The target is a DUF4326 domain-containing protein from Streptosporangiaceae, possibly a single domain of it. Its binding site consists mostly of loops, with a few helical residues, and mixes charged side chains with aromatic and aliphatic ones.

Target sequence: MPHRVKVEGDRFHGRVPEGAEYVGREFPGHRRSPFANPHSLSETGCRVCGGRVHRRSQVIELYLAHLREHPELVERARRELRGKELACWCDPDQECHADALPAVVAGAEP

The starting binder, a 125-residue nanobody: QVQLQESGGGLVQAGGSLRLSCTTSGYISDNVDMSWFRQAPGEEREFVGAIDLKSGKLIYADSVKGRFTISRDNAKNTFYLQMNSLKTEDTAVYYCAALEGDDYDGLYDGFSIYWGQGTQVTVSS

Structure prediction before any mutation:
């Protein structure tokens, strides 16, 4: 199954490890992934949710709901992410929206 | 939405100085890096320097360290790039950017990036 890998370097010089597919938001030199979570974990609030402040588990639940609402995105994930390491900014011991993707890529329904 | 407008670009002789301004409008959270980037023709956009609004920490690219200084005026919602000892290699379009991150210290998912339109700096020999 695909594993999550962390983007290397600092936030201004981030580098996606060779062979990995980036699944997060925009950072310098890299466009926002279509697989990025539209919901945010900002202390100033999630703009999609009218400024509501979420816990990390809540933004991941919202990502799963987003996948359920967008079957085209799920089909794209199954086509594009198969066999790929998934790159994001989260530390390995933190929950991340990218952790939801391997099961979906393997055929699970979100 | 935040909007950014650069100003202060122009033609300057090598060894000279120039000060760029970036005026912001709209709300910007404390979880933001205000940054300067530059792009020479045919090259990729290059990081110049940033200030982390929450901590006040300043970071500079090695190529400009000791020559360029970032500062802010909170009352005017303005960020500055003071460029001293300019070289012809500094010739580029300079962009102001706001990099708004989630969970800054442990980045959840990257940034929302807001770019200015850019201002041309030309350093002649």
């Amino acid at each position: 199954m695909p594993h999550r890998v962390k983007v290397e370097g600092d936030r201004f010089h981030g580098r996606v490890p060779e062979g990995a597919e980036y699944v997060g938001r925009e950072f310098p030199g890299h466009r926002r992934s279509p697989f990025a979570n539209p919901h945010s974990l900002s202390e100033t609030g999630c703009r999609v949710c009218g400024g509501r402040v979420h816990r990390r588990s809540q933004v991941i639940e919202l990502y799963l709901a987003h996948l359920r609402e967008h079957p085209e995105l799920v089909e794209r994930a199954r086509r594009e992410l198969r066999g790929k390491e998934l790159a994001c900014w989260c530390d390995p011991d933190q929950e991340c929206h990218a952790d939801a993707l391997p099961a979906v890529v393997a055929g699970a329904e979100p | 939405q935040v909007q950014l407008q650069e100003s202060g670009g122009g033609l300057v002789q090598a060894g000279g100085s120039l000060r760029l301004s970036c005026t912001t409008s709209g709300y910007i959270s404390d979880n933001v890096d205000m940054s300067w980037f530059r792009q020479a023709p045919g090259e990729e956009r290059e990081f110049v320097g940033a200030i982390d609004l929450k901590s006040g920490k300043l970071i500079y690219a090695d190529s400009v360290k000791g020559r360029f200084t970032i500062s802010r005026d909170n009352a005017k919602n303005t960020f500055y790039l003071q460029m001293n000892s300019l070289k012809t290699e500094d010739t580029a379009v300079y962009y102001c950017a706001a990099l708004e991150g989630d969970d800054y210290d442990g980045l959840y998912d990257g940034f929302s990036i807001y770019w200015g339109q850019g201002t041309q700096v030309t350093v002649s020999s």

All structures and outcomes here are computed predictions, and real binding may differ. Numbering is sequential along each chain, with no antibody scheme. Edited residues are always the binder's, and the partners they touch are the target's.

The first mutant changes leucine 99 to aspartate in CDR3, the third binding loop, where leucine rests against Phe12 and Pro28. With this edit in place, the binder is predicted to fall far short of the starting design, which remains the current lead. No reliable pose emerges, probably because a charge is costly to bury against these nonpolar rings.

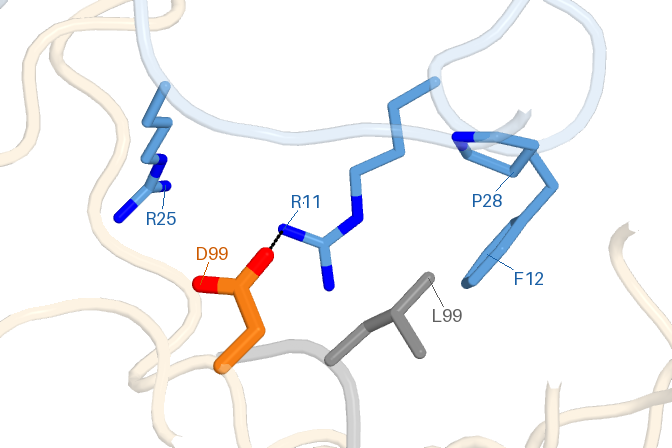
Leucine 99 (gray) to aspartate (orange), with target Arg11, Phe12, Arg25 and Pro28 in blue. Dashes in these pictures mark polar contacts in a single prediction; the discussion ignores those that don't recur across predictions.

Serine 35 to leucine enlarges a CDR1 residue that grazes Phe12. Predicted binding drops sharply. The binder cannot be placed with confidence, suggesting that leucine does not fit here.

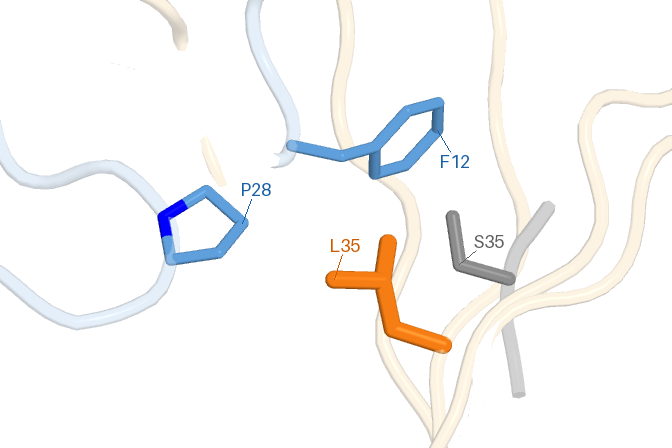
Serine 35 to leucine, with target Phe12 and Pro28.

Glycine 110 to glutamine adds a side chain where CDR3 skims Tyr22, Arg25, Glu26 and Trp89. Next to the current lead, this mutant is expected to bind far worse. Its pose is uncertain, and the loop may need glycine's small size or backbone freedom.

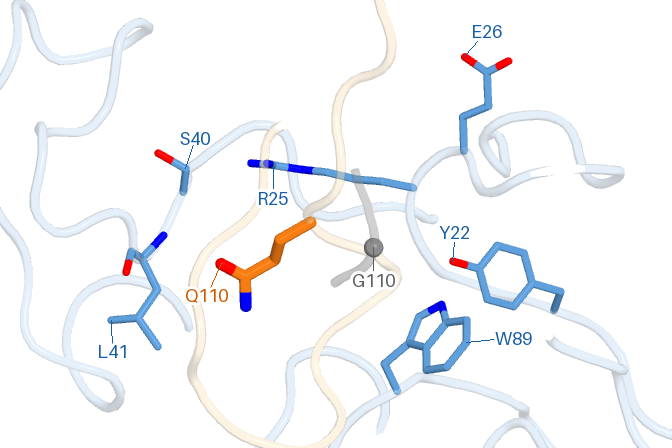
Glycine 110 to glutamine, overlaid on the earlier pose, with target Tyr22, Arg25, Glu26 and Trp89.

Consider tyrosine 27 to threonine together with aspartate 103 to glycine. The CDR1 tyrosine brushes Thr44, while the CDR3 aspartate forms a salt bridge with Arg56. The pair helps predicted binding, and this mutant becomes the current lead. Thr27 has no lasting contact and Gly103 lightly touches Leu41 and Ser42. Elsewhere, the binder's Ile113 gains contact with Pro28 and its Tyr114 loses a hydrogen bond to Arg47. The loop may settle more comfortably, but neither edit can be credited alone.

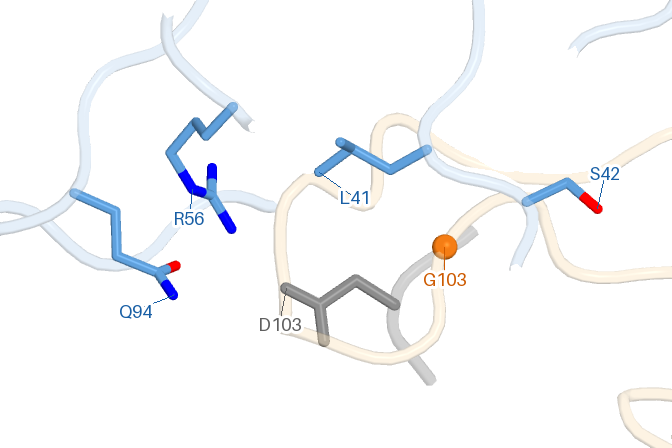
Aspartate 103 to glycine, with target Leu41, Ser42 and Arg56.

Glycine 110 to isoleucine returns to the position beside Tyr22, Arg25, Glu26 and Trp89. On evaluation, this binder is predicted to bind far more weakly than the current lead. As with glutamine, no dependable pose results, which points to size or backbone shape more than polarity.

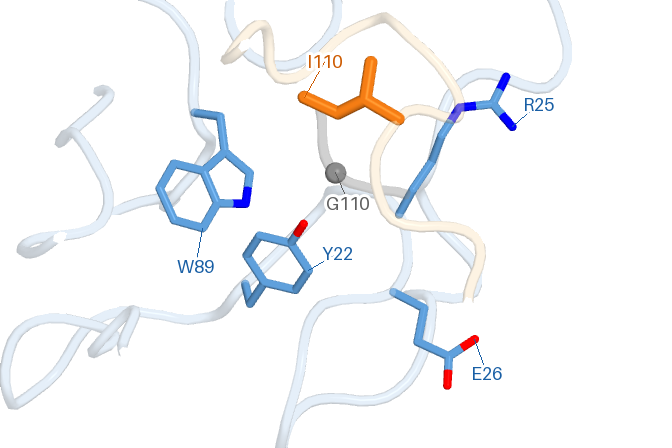
Glycine 110 to isoleucine, overlaid on the earlier pose, with target Tyr22, Arg25, Glu26 and Trp89.

Glycine 103 to isoleucine puts a branched side chain where the loop grazes Leu41 and Ser42. It merits attention because it greatly impairs modelled binding. Ile103 only brushes Arg11, while the binder's Asp102 loses its salt bridge to Arg25 and its Tyr104 and Asp109 lose packing. A stiffer residue may displace its neighbours.

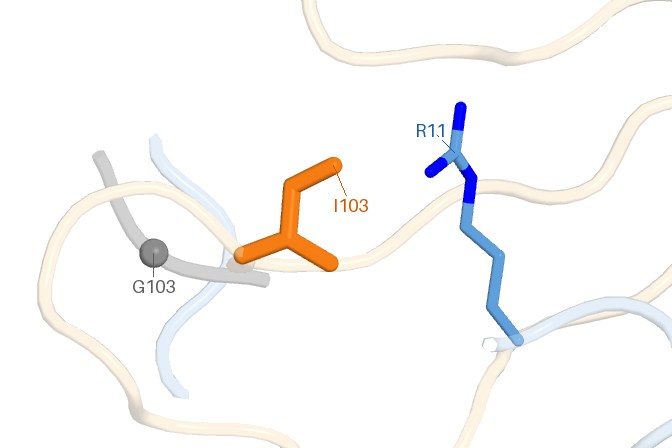
Glycine 103 to isoleucine, with target Arg11.

Aspartate 109 to glutamine comes with phenylalanine 111 to arginine, both in CDR3. The aspartate's contacts include a salt bridge with Arg25, and the phenylalanine lies against Arg11 and Phe27. With both edits, the binder is predicted to trail the current lead by far. Gln109 hydrogen-bonds to the backbone of Asn37 and His39 but forms no salt bridge, and Arg111 leaves Phe27 while staying near Arg11. Lost pairing, lost packing and repulsion could all contribute.

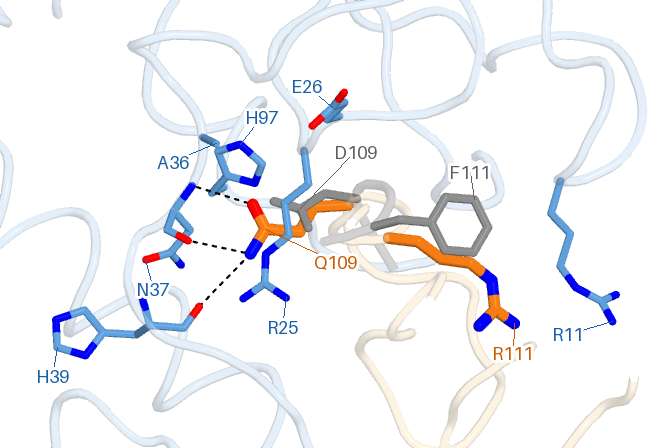
Aspartate 109 to glutamine and phenylalanine 111 to arginine, with target Arg11, Arg25, Asn37 and His39.

Serine 112 to aspartate alters a CDR3 residue in faint contact with Arg25. Predicted binding goes up, and the edit is carried forward. Asp112 forms salt bridges with Arg25 and Arg32, so its negative charge appears to complement this basic patch.

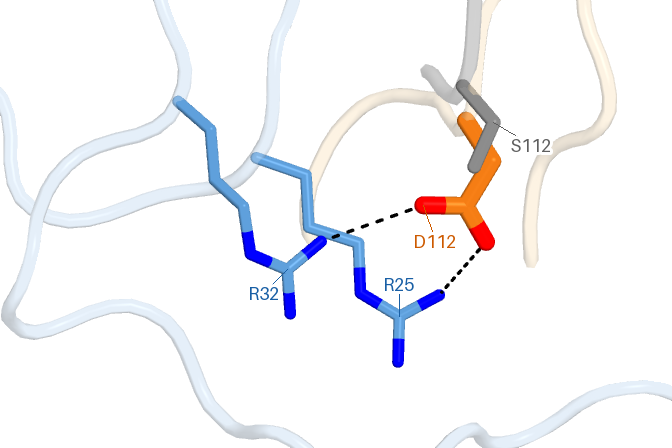
Serine 112 to aspartate, with target Arg25 and Arg32.

Lysine 54 to asparagine, in CDR2, accompanies tyrosine 104 to methionine, in CDR3. The lysine pairs with Glu43, and the tyrosine leans on Leu41. Compared with the current lead, the mutant is expected to bind worse. Asn54 has no stable partner and Met104 just reaches Glu43, so either lost contact could be responsible.

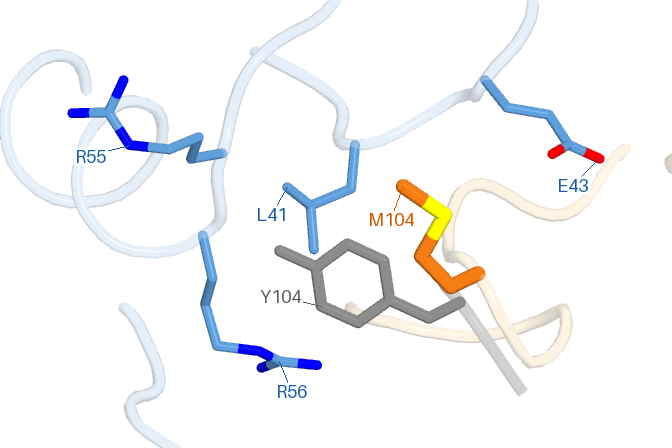
Tyrosine 104 to methionine, with target Leu41 and Glu43.

Take glycine 101 to arginine, at a CDR3 position with no persistent target contact. It helps predicted binding and joins the current lead. Arg101 lies near Arg11, and the binder's Asp105 now approaches Glu43. Both are like-charge pairs, so the contacts do not explain the gain.

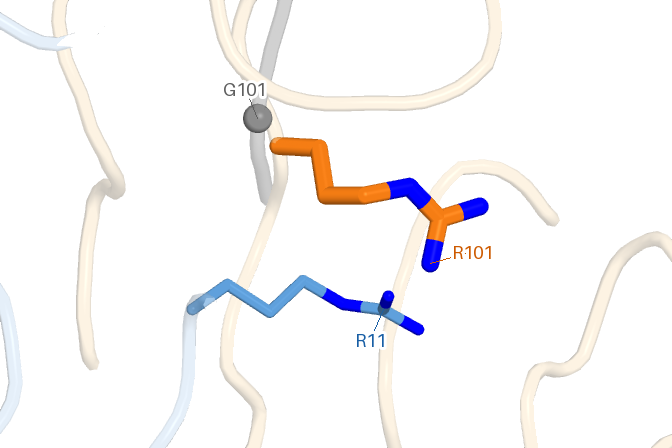
Glycine 101 to arginine, with target Arg11.

Tyrosine 108 to serine removes a CDR3 ring that nestles against Asn37, Leu41, Val59 and Cys90. The tyrosine also hydrogen-bonds to Asn37 and the His97 backbone. This binder is computed to bind more weakly than the current lead. Ser108 hydrogen-bonds to Arg56 and the Cys90 backbone, which apparently cannot replace the ring's broad packing.

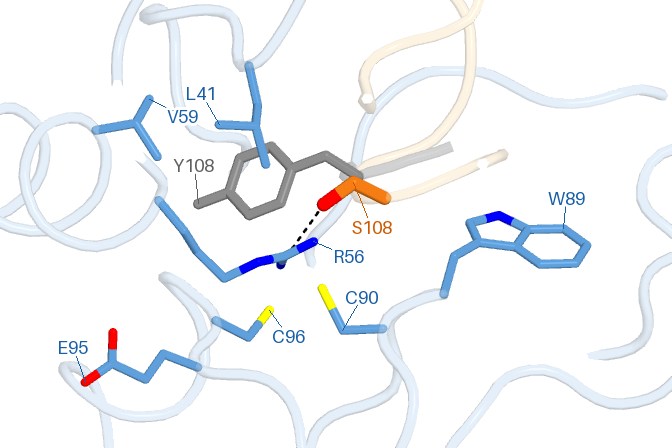
Tyrosine 108 to serine, with target Leu41, Arg56, Val59 and Cys90.

The next mutant combines tyrosine 108 to serine with phenylalanine 111 to glycine, also removing the ring that meets Arg11, Phe27 and Pro28. The pair is instructive because it severely impairs predicted binding. The binder shifts, Ser108 holds no steady contact and Gly111 only skims Arg25 and Glu26. Since the serine alone costs less, the phenylalanine probably helps anchor the loop.

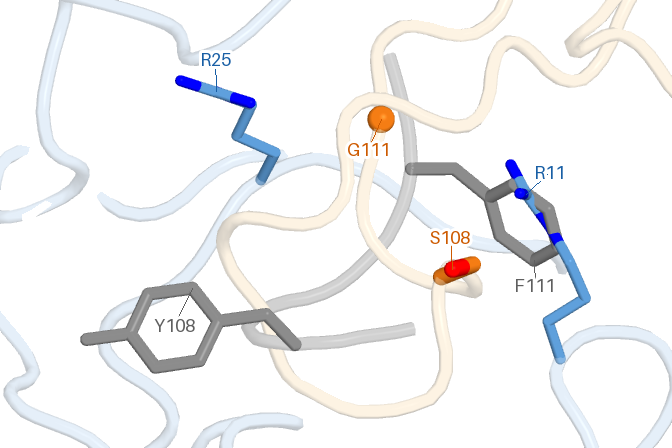
Tyrosine 108 to serine and phenylalanine 111 to glycine, with target Arg11 and Arg25.

Alanine 50 to leucine is paired with glycine 103 to methionine. The CDR2 alanine sits against Phe12, and the glycine grazes Leu41 and Ser42. With these edits, the binder is expected to underperform the current lead by a wide margin. Leu50 still meets Phe12 and Met103 spreads over Leu41, Ser42, Glu43 and Val53, but the binder's Asp102 loses packing against Arg25. Crowding at either position may outweigh the added contacts.

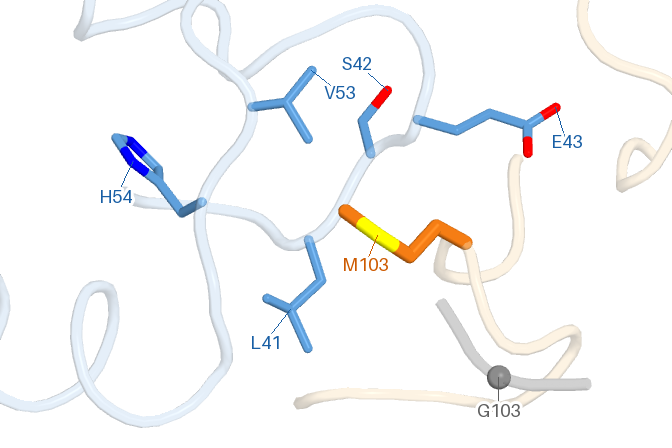
Glycine 103 to methionine, with target Leu41, Ser42, Glu43 and Val53.

Aspartate 109 to tryptophan replaces a residue that lies on Gly24 and Arg25 and hydrogen-bonds to Tyr22, His97 and the backbone of Arg25 and Asn37. Modelled binding goes down. Trp109 contacts Asn37, Leu41, Val59 and His97, while the binder's Tyr108 loses its grip on Val59 and its Asp102 loses the Arg25 salt bridge. The large ring seems to compete with its neighbours for space.

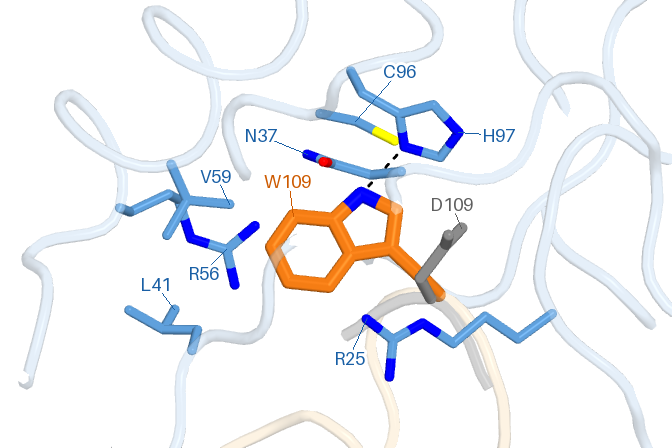
Aspartate 109 to tryptophan, with target Arg25, Asn37, Leu41, Val59 and His97.

Aspartate 33 to leucine changes a CDR1 residue that pairs with Arg11 and touches Phe12. Beside the current lead, this mutant is predicted to bind far worse. Leu33 retains the Phe12 contact, making the missing salt bridge the likely cause.

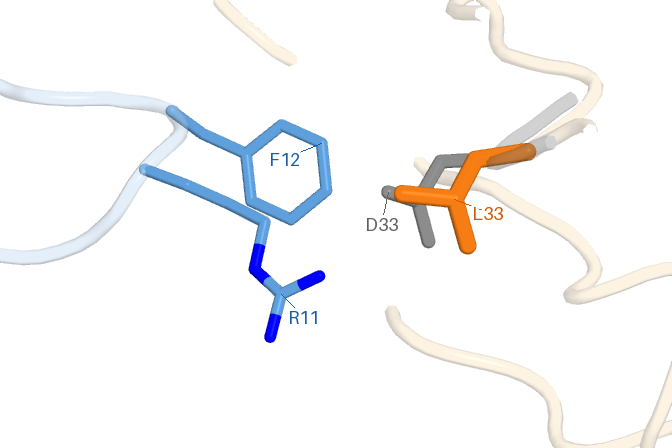
Aspartate 33 to leucine, with target Arg11 and Phe12.

Now consider isoleucine 59 to tryptophan with aspartate 112 to isoleucine. The CDR2 isoleucine rests on Phe12, and the aspartate by now bridges Arg25, Arg32 and Arg47. Together the edits hurt predicted binding. Trp59 covers Arg11 and Phe12, whereas Ile112 merely brushes Arg25 and Arg47. The lost salt bridges are a plausible cause, though the tryptophan may contribute.

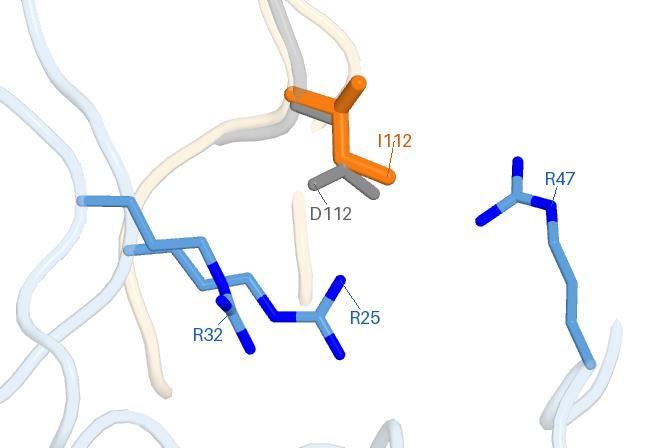
Aspartate 112 to isoleucine, with target Arg25, Arg32 and Arg47.

Asparagine 31 to threonine comes with aspartate 109 to leucine. The CDR1 asparagine hydrogen-bonds to Ser42, and the aspartate links Tyr22, Arg25, Asn37 and His97. Once evaluated, this binder is expected to bind far more weakly than the current lead. Thr31 grazes Glu43 and Thr44, and Leu109 contacts only Leu41. Hydrogen bonds lost at either position could account for the fall.

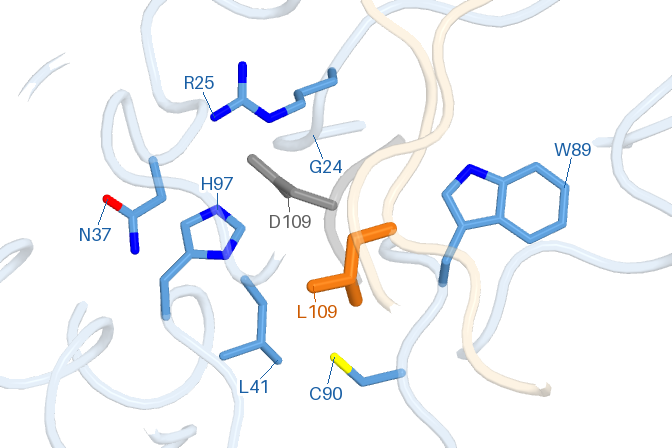
Aspartate 109 to leucine, with target Arg25, Asn37, Leu41 and His97.

Leucine 107 to proline affects a CDR3 residue lying against Arg11 and Trp89. It is worth a look because it impairs predicted binding. Pro107 keeps both partners, so the cost may lie in its constrained backbone or shorter reach.

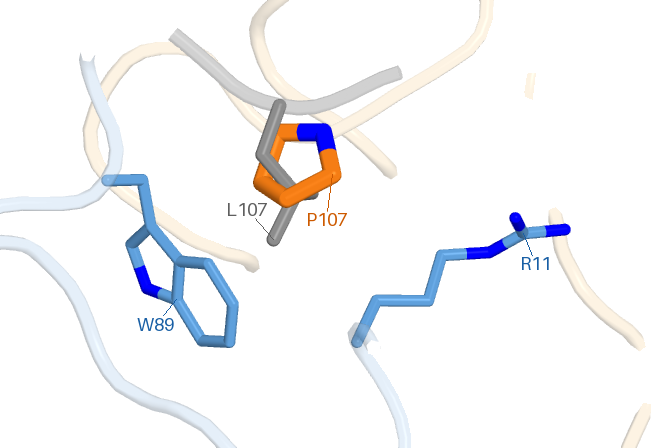
Leucine 107 to proline, with target Arg11 and Trp89.

The best design overall carries tyrosine 27 to threonine, glycine 101 to arginine, aspartate 103 to glycine and serine 112 to aspartate. Its interface is confidently modelled, and it is predicted to bind far better than the starting design.

Final sequence: QVQLQESGGGLVQAGGSLRLSCTTSGTISDNVDMSWFRQAPGEEREFVGAIDLKSGKLIYADSVKGRFTISRDNAKNTFYLQMNSLKTEDTAVYYCAALERDGYDGLYDGFDIYWGQGTQVTVSS

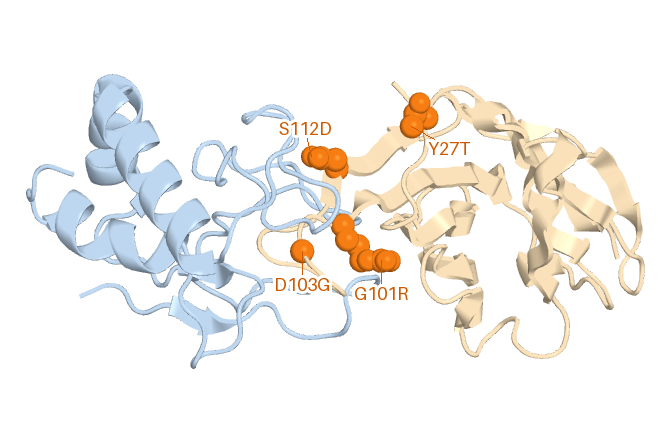
The final complex, with the target pale blue, the binder pale orange and side chains that differ from the start as orange spheres.

Against this target, the predictions favor a binder whose CDR3 carries most of the interface through nonpolar packing and well-placed acids. The packing comes from the binder's Leu99 against Phe12 and Pro28, its Leu107 against Trp89, its Tyr108 against Leu41 and Val59, and its Phe111 against Arg11 and Phe27. Among the acids, the binder's Asp33 pairs with Arg11, its Asp102 with Arg25 and its Asp112 with Arg25, Arg32 and Arg47, while its Asp109 holds a network of hydrogen bonds.

The predictions also favor small residues at binder positions 35, 103 and 110, and arginine at 101 for reasons that remain unclear. They disfavor a charge at 99, proline at 107, removal of the aromatic rings at 108 and 111, and nonpolar replacements for the acids at 33, 109 and probably 112. Added bulk tends to lower predicted binding at the small positions and at 109, even when it brings new contacts.